Interviewer: The target is the cyclin-dependent kinases regulatory subunit from Panagrolaimus.

Target sequence: MKAPPSNTSSHHQKLPFYLRKPEVFPIDAYEFCYSDVYSDDDFDYRHVTIKEQYRKYVPQNCLFSEDEWRGIGVQMSPGWIHFMIHNPEPHILIFRRPKKN

Starting minibinder: SAEVRMLIQMLNQEATRDLKAIFRIMRIERRGGGSAEAQEEIAMLKGQIEELFEMRMAVKDMLEEAEEEEEEEEEEEEEEEEQ

Backbone model:
């Protein structure tokens, strides 16, 4: 029986249960559609669209940590934060990053 | 297929417009939002969001139809090759 991840929790963020099955993830890079970066006064934004067939793997009440969205195969530079869920379209992952002054 | 990829890109581009409007409303409300001009802008942005939602539903229907047609065409091609 594998040791539970809690034995190392002091060094790693807790992963959602569905990310502990990597054979379902990661998805090939072709499965994601990345938007351009767009901005307001306070933040840069970007969103990543996954195929609707993978929608069931996107939690409706839980935001991904960096380890989690990298674990499903999203490839972006450090600093992007999954900060919002748009409930009509939860297969769109919505990220922001503080603007550099 | 090219049609499916095009429809997915259209949905992604339309999401940009929708999200910009949503983020603009959130910023106005966070900064107070009490002026008549701010409230008029919020009402306009909400109308844009409703229109974008209708457009996305139409594109989503087109995508479902295009994906269904791809599956039917692939099945027909496999049958013809076996003959």
């Amino acid at each position: 029986m594998k040791a539970p991840p809690s034995n190392t929790s002091s060094h790693h963020q807790k992963l959602p249960f569905y990310l502990r099955k990597p054979e379902v993830f990661p998805i090939d890079a072709y499965e994601f559609c990345y938007s351009d970066v767009y901005s307001d006064d306070d933040f840069d934004y970007r969103h990543v669209t996954i195929k609707e067939q993978y929608r069931k793997y996107v939690p409706q009440n839980c935001l991904f940590s960096e380890d989690e969205w990298r674990g499903i195969g999203v490839q972006m530079s450090p600093g992007w934060i999954h900060f919002m869920i748009h409930n009509p379209e939860p297969h769109i992952l919505i990220f922001r990053r503080p603007k550099k002054n | 297929s090219a049609e499916v990829r095009m429809l997915i890109q259209m949905l992604n581009q339309e999401a940009t417009r929708d999200l910009k409007a949503i983020f603009r409303i959130m910023r106005i409300e966070r900064r107070g939002g009490g002026s008549a001009e701010a409230q008029e802008e919020i009402a306009m942005l909400k109308g844009q969001i409703e229109e974008l939602f209708e457009m996305r539903m139409a594109v989503k229907d087109m995508l479902e139809e295009a994906e269904e047609e791809e599956e039917e065409e692939e099945e027909e091609e496999e049958e013809e090759e076996e003959q």

All structures and binding outcomes here are computed predictions, with no measured affinities behind them.

What happens with R27Y, R30K and R56H?

Designer: The binder's Arg27, Arg30 and Arg56 form salt bridges with the target's Asp40, Asp42 and Glu89, respectively. Predicted binding is much weaker, and the mutant cannot be placed reliably. Removing positive charge opposite acidic loops is a plausible cause.

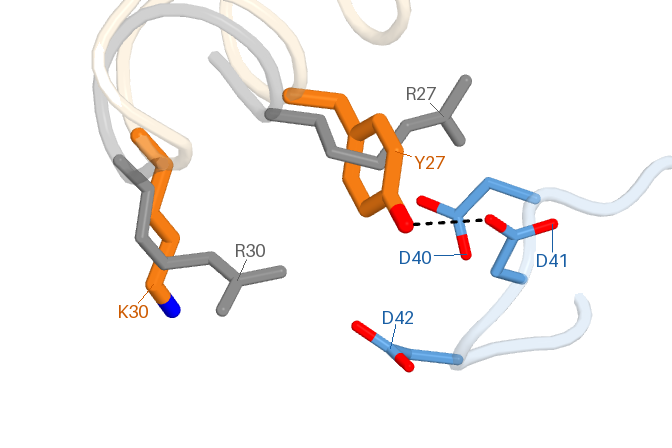
R27Y and R30K near the target's Asp40, Asp41 and Asp42, with old side chains gray, new ones orange and target residues blue. Here and below, any dashes link polar atoms that lie close in one sampled model; the text follows the consensus of the predictions, so the two can differ.

Interviewer: What about N12D, L19F and R56Q?

Designer: The binder's Asn12 hydrogen-bonds to the target's Cys33, His47 and Thr49, Leu19 rests against target His47 and Ile94, and Arg56 has its salt bridge. This mutant is predicted to bind far worse, with no dependable pose. Crowding at 19 or lost charge at 56 could be responsible.

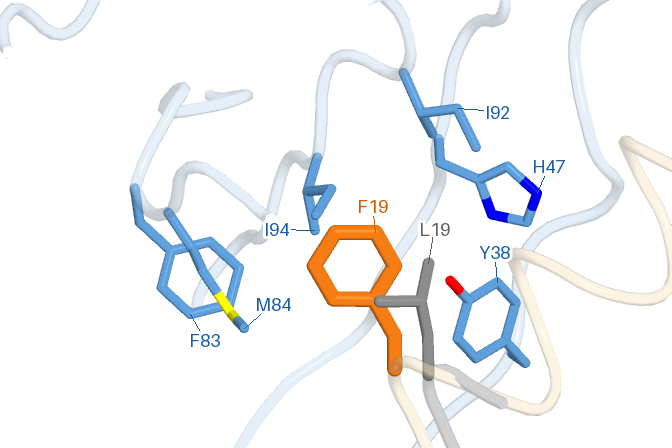
L19F, overlaid on the parent's pose, near target His47 and Ile94.

Interviewer: And Q9H, I22F, R27I and R31D?

Designer: The binder's Gln9 and Ile22 only graze the target's Cys33 and His86. Its Arg27 pairs with target Asp40, while Arg31 has no lasting partner. Predicted binding falls sharply and the placement is uncertain. Making the binder more negative near an acidic loop may hurt.

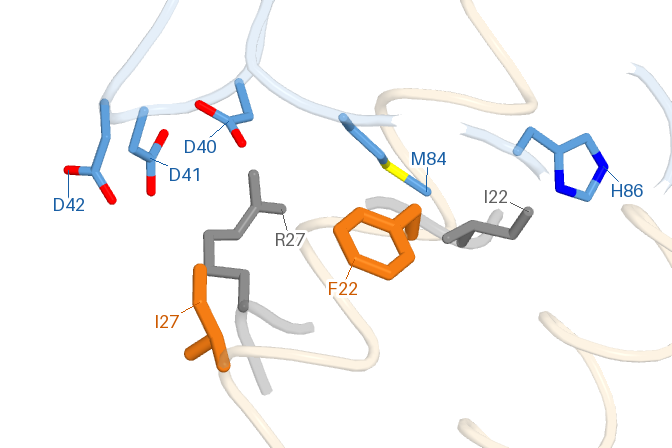
R27I and I22F, overlaid on the parent's pose, near target Asp40, Met84 and His86.

Interviewer: How do I8L, I22S and F23V fare?

Designer: The binder's Ile8 and Ile22 are peripheral, but its Phe23 nestles among the target's Tyr38, Tyr45, Phe83, Met84 and Ile94. Predicted binding is much weaker, without a trustworthy pose. Valine is probably too small for that hydrophobic patch.

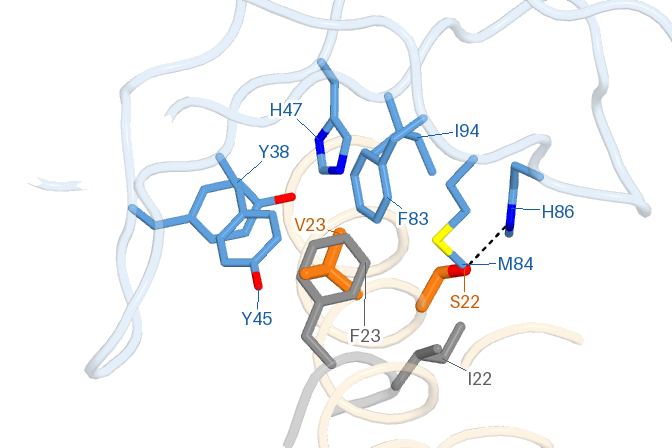
F23V and I22S with target Tyr38, Tyr45, Phe83, Met84 and Ile94.

Interviewer: Suppose F23V comes with T16V and I22Y.

Designer: Besides Phe23, that changes the binder's Thr16, which touches target Tyr38, and its Ile22, beside target His86. The mutant is predicted to bind far worse and finds no clear position. Suspicion of F23V grows, though it is never tested alone.

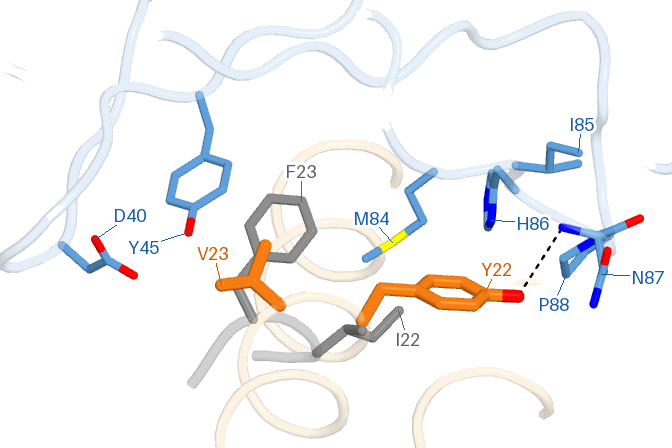
F23V and I22Y with target Tyr45, Met84 and His86.

Interviewer: What do I8L, N12Y, R27E and R31G do?

Designer: The binder's Ile8 and Arg31 contribute little contact, whereas Asn12 makes hydrogen bonds and Arg27 pairs with target Asp40. Predicted binding is much weaker, and the arrangement is unresolved. Tyrosine may be too bulky at 12, and glutamate at 27 would face like charges.

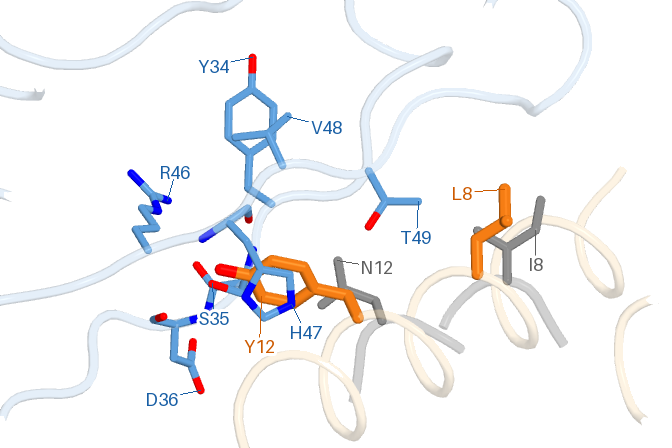
N12Y and I8L, overlaid on the parent's pose, near target Ser35, His47 and Thr49.

Interviewer: And N12E, A15L and E76G?

Designer: The binder's Asn12 and Ala15 both meet target His47, while its Glu76 is outside the interface. Predicted binding is stronger, so this becomes the parent. In a shifted pose, binder Glu12 hydrogen-bonds to target His47, and Leu15 reaches target Ile92 as well as His47. The binder's Ile22 and Phe53 gain contact with target Met84 and Pro88, respectively. Fuller hydrophobic packing may explain the gain, but no substitution is isolated.

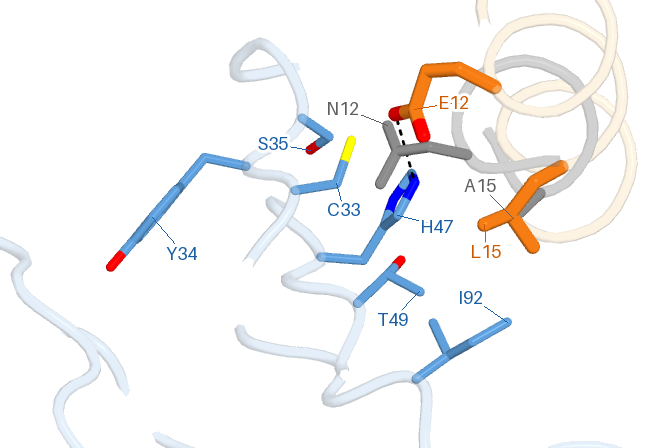
N12E and A15L with target Ser35, His47 and Ile92.

Interviewer: What comes of I22V, F23H, R31E and G76E?

Designer: In the new parent, Ile22 touches target Met84, Phe23 fills its patch, Arg31 pairs with target Asp42, and Gly76 has no partner. Predicted binding is about the same, and the parent stays. Binder Val22 still meets Met84, and His23 retains target Tyr45 and Phe83, although the salt bridges from binder positions 27 and 31 disappear. A flat ring may partly stand in for phenylalanine.

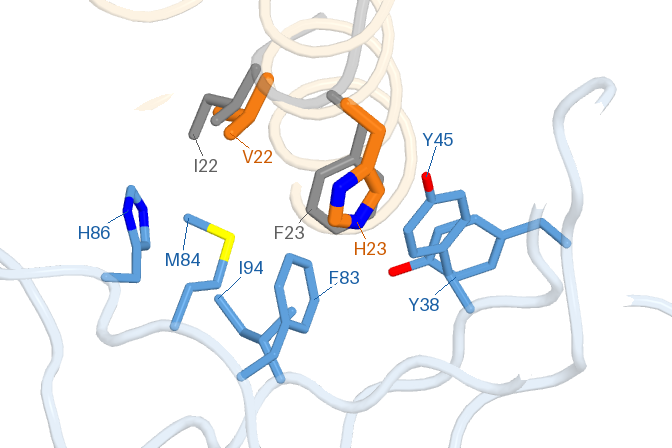
F23H and I22V with target Tyr45, Phe83 and Met84.

Interviewer: How about E12M, L15F and R30G?

Designer: The binder's Glu12 and Leu15 contact target His47, and its Arg30 pairs with target Asp42 while lying near target Arg96. The mutant is predicted to bind much worse, with no credible pose. A lost hydrogen bond, a bulky ring and a helix-loosening glycine could each contribute.

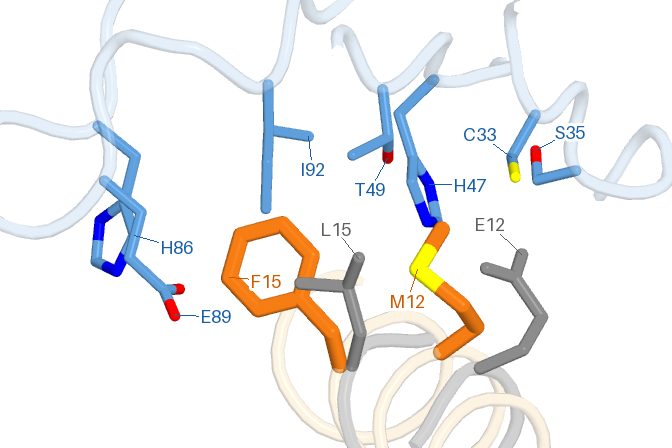
L15F and E12M with target Ser35, His47 and Ile92.

Interviewer: And E12M with F53H and V59I?

Designer: Binder Glu12 has its hydrogen bond, Phe53 lies against target Pro88 and Glu89, and Val59 has no regular partner. Predicted binding is weaker. The binder's Met12 spreads across target Cys33, Tyr34, Ser35 and His47 without hydrogen bonding, and its His53 only brushes Pro88. The wider contact at 12 apparently cannot offset those losses.

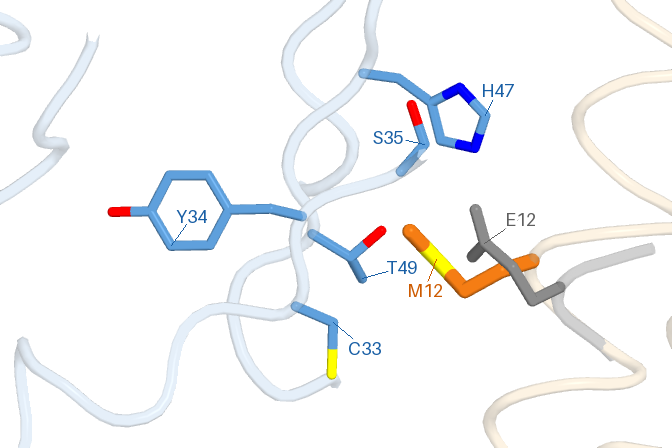
E12M with target Cys33, Tyr34, Ser35 and His47.

Interviewer: What happens with R27E, R30G and F53L?

Designer: The binder's two arginines pair with target Asp40 and Asp42, and its Phe53 covers target Pro88 and Glu89. This one is predicted to bind worse. Binder Glu27 now sits near the like charges of target Asp40 and Asp41, while Gly30 and Leu53 lose touch with the target. Repulsion and reduced packing are both likely costs.

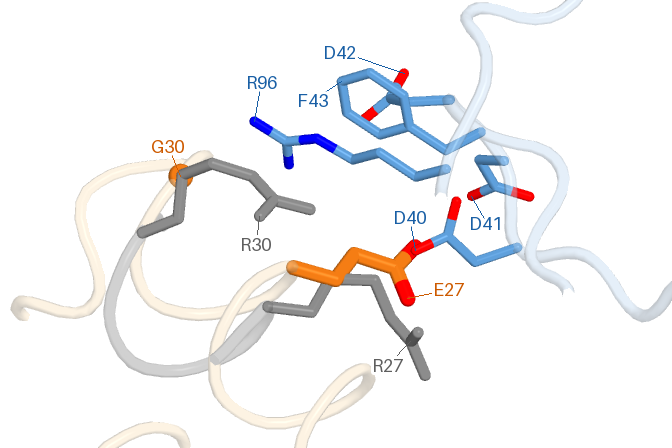
R27E and R30G with target Asp40, Asp41, Asp42 and Arg96.

Interviewer: What of E14L, L15Y, F23H and K60Y?

Designer: The binder's Glu14 has no stable contact, Leu15 and Phe23 supply hydrophobic packing, and Lys60 forms a salt bridge with target Glu52. Predicted binding drops steeply, leaving the pose in doubt. Since F23H was tolerated in another combination, the tyrosines are likelier suspects.

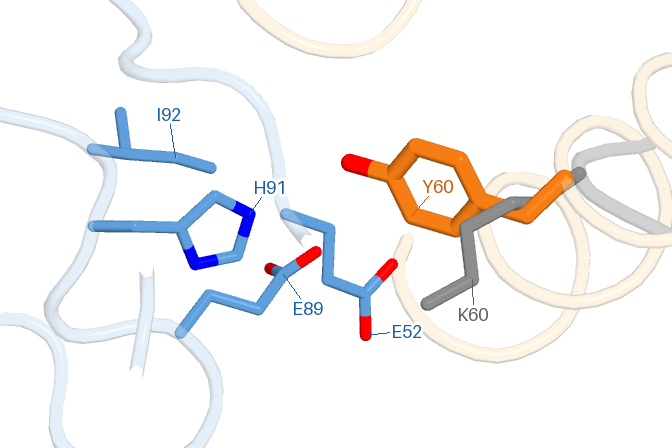
K60Y, overlaid on the parent's pose, near target Glu52 and Glu89.

Interviewer: And D18Q with R27K?

Designer: Binder Asp18 sits near target Glu89, a like charge, and Arg27 pairs with target Asp40. The mutant is predicted to bind better and becomes the parent. Its Gln18 hydrogen-bonds to target His86, and its Lys27 pairs with target Asp41. Relieving repulsion while keeping a positive charge at 27 is a reasonable explanation.

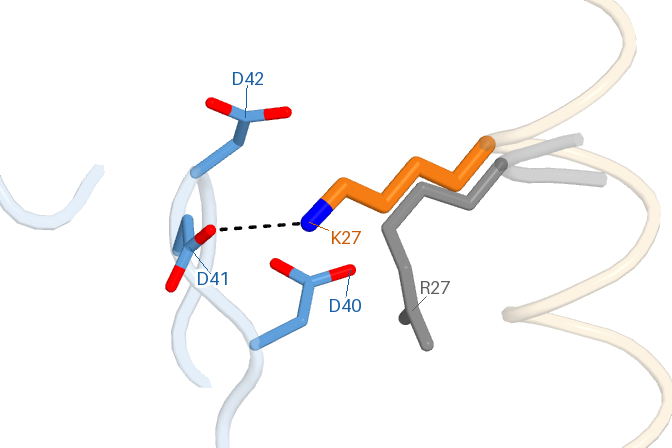
R27K with target Asp40, Asp41 and Asp42.

Interviewer: How do I8K, K20R, E37A and E78G fare?

Designer: Of these binder residues, only Lys20 consistently touches the target, at Tyr38. Predicted binding is stronger, and all four substitutions carry forward. Binder Arg20 keeps that contact and adds a hydrogen bond to the backbone of target Ser39, though binder Lys60 loses a salt bridge with target Glu89. Arginine's reach may help, as may the binder's reduced negative charge.

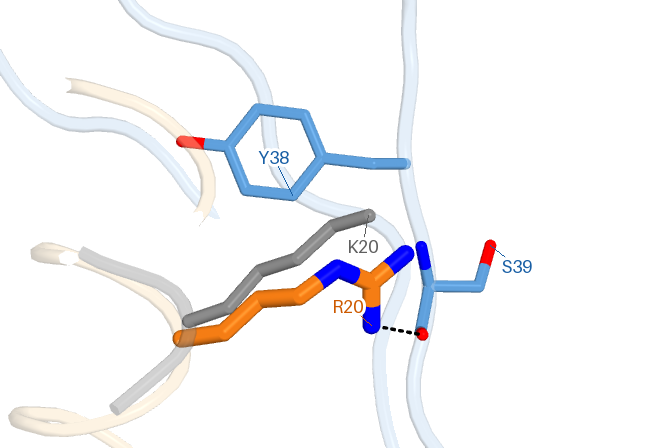
K20R with target Tyr38 and Ser39.

Interviewer: What about L15F, F23Y and M26K?

Designer: Binder Leu15 meets target His47 and Ile92, Phe23 occupies its patch, and Met26 touches target Phe83. Predicted binding is far weaker. The binder's Phe15 adds contact with target His86, Tyr23 hydrogen-bonds to target Tyr38, and Lys26 lies against target Met84. But the pose shifts, and binder Gln18 loses its hydrogen bond. Larger rings may displace the helix, and lysine may suit this greasy surface poorly.

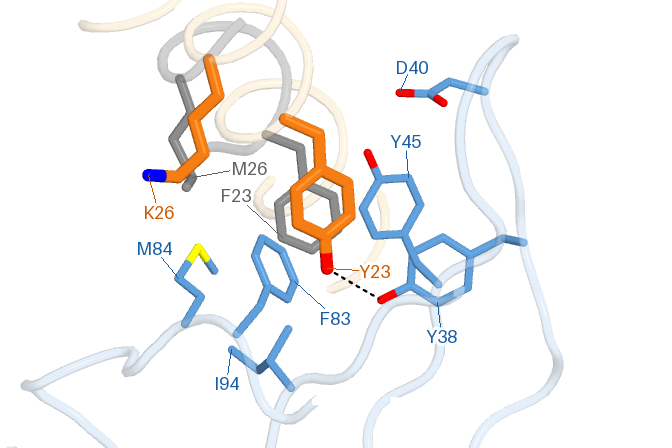
F23Y and M26K with target Tyr38, Phe83 and Met84.

Interviewer: And K27R with R56Q?

Designer: In this parent, Lys27 pairs with target Asp42 and Arg56 with target Glu89. The mutant is predicted to bind much worse and cannot be positioned with confidence. Arginine served at 27 in earlier parents, so losing the salt bridge at 56 is the likelier cause.

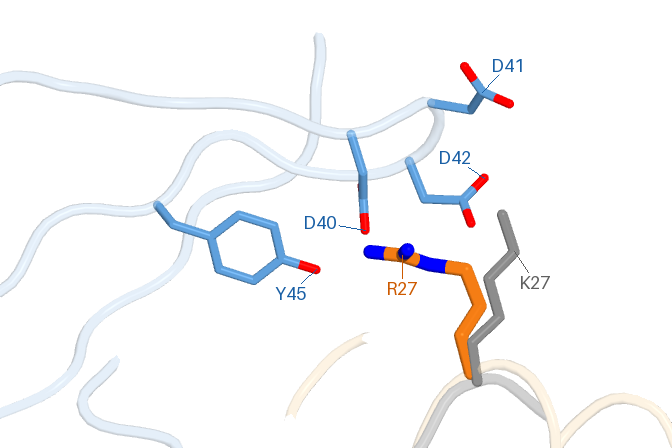
K27R, overlaid on the parent's pose, near target Asp40, Asp41 and Asp42.

Interviewer: What do E12R, L15Q and F23R do?

Designer: They replace the binder's Glu12, which hydrogen-bonds to target His47, and its hydrophobic Leu15 and Phe23. Predicted binding is much weaker, with no convincing pose. Polar and charged groups would probably be costly to bury against these target surfaces.

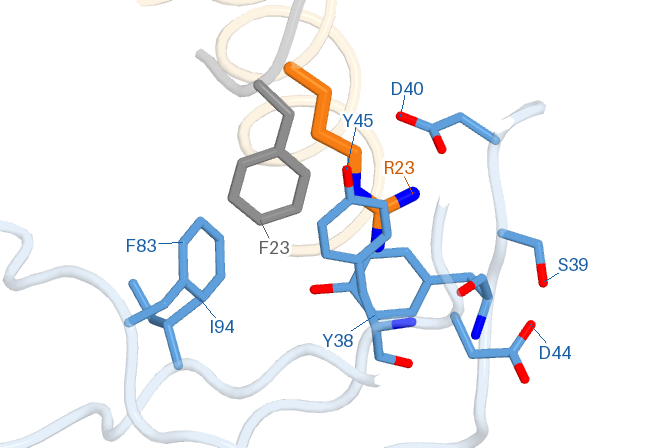
F23R, overlaid on the parent's pose, near target Tyr38, Tyr45, Phe83 and Ile94.

Interviewer: How about L15I and R20Y?

Designer: Binder Leu15 touches target His47 and Ile92, while Arg20 contacts target Tyr38 and the Ser39 backbone. This mutant is predicted to bind far worse. Yet Ile15 and Tyr20 keep the same partners, so the contacts do not explain the drop. Altered branching or lost charge might matter.

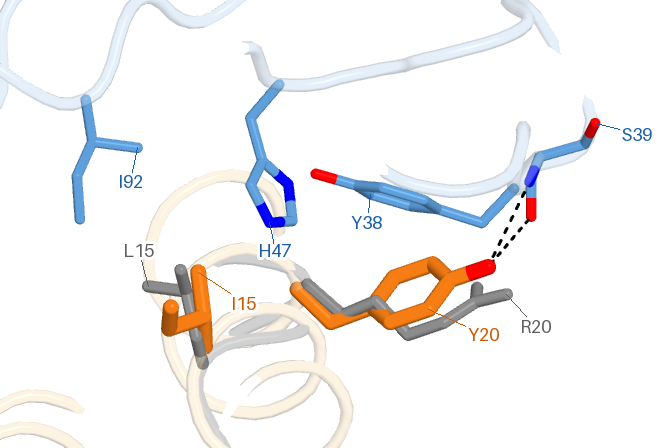
R20Y and L15I with target Tyr38, Ser39, His47 and Ile92.

Interviewer: And L15W, K27Y, F53M and R56E?

Designer: The binder's Leu15 and Phe53 provide packing, and its Lys27 and Arg56 provide salt bridges. Predicted binding is again much weaker, and no reliable pose emerges. Tryptophan may crowd target His47, and glutamate at 56 would face target Glu89.

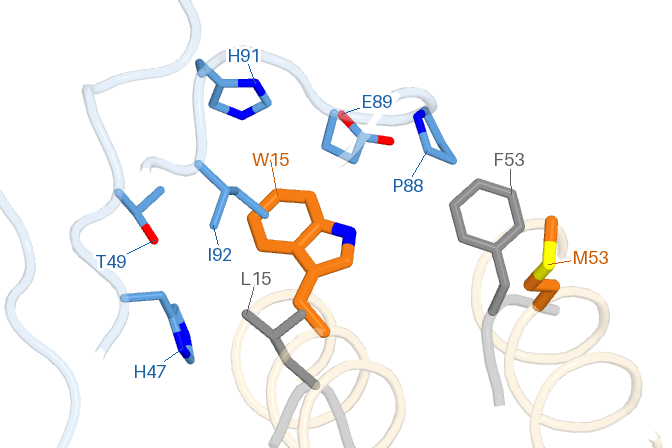
L15W and F53M, with target His47, Pro88, Glu89 and Ile92.

Interviewer: Which design comes out best overall?

Designer: The one carrying I8K, N12E, A15L, D18Q, K20R, R27K, E37A, E76G and E78G. It is predicted to bind far better than the start, with a confidently modelled interface.

Final sequence: SAEVRMLKQMLEQELTRQLRAIFRIMKIERRGGGSAAAQEEIAMLKGQIEELFEMRMAVKDMLEEAEEEEEEEEEGEGEEEEQ

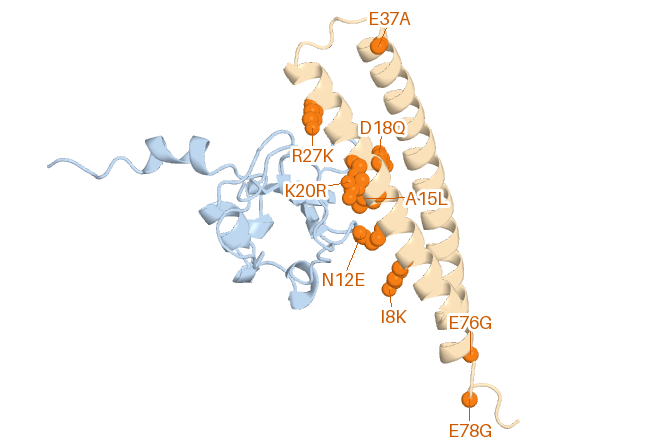
The final complex, with the target pale blue, the binder pale orange and side chains that differ from the start as orange spheres.

Interviewer: What does this target want from a binder?

Designer: The predictions favor a hydrophobic face on the first helix. Its Phe23 sits among target Tyr38, Tyr45, Phe83, Met84 and Ile94, supported by binder Leu19, Ile22 and Met26, and its Leu15 fits against target His47 and Ile92. Around that face, they favor hydrogen bonds from binder Glu12 to target His47, Gln18 to target His86, and Arg20 to the target's Ser39 backbone.

They also favor positive side chains opposite the acidic loops: binder Lys27 near target Asp42, Arg56 near target Glu89, and Lys60 near target Glu52. On the second helix, Phe53 adds an aromatic contact with target Pro88.

The predictions argue against acidic residues at binder positions 27 and 56, losing the charge at 56, valine or arginine at 23, and replacing Leu15, even with isoleucine. Every mutant combines substitutions, so these preferences at individual positions remain inferences.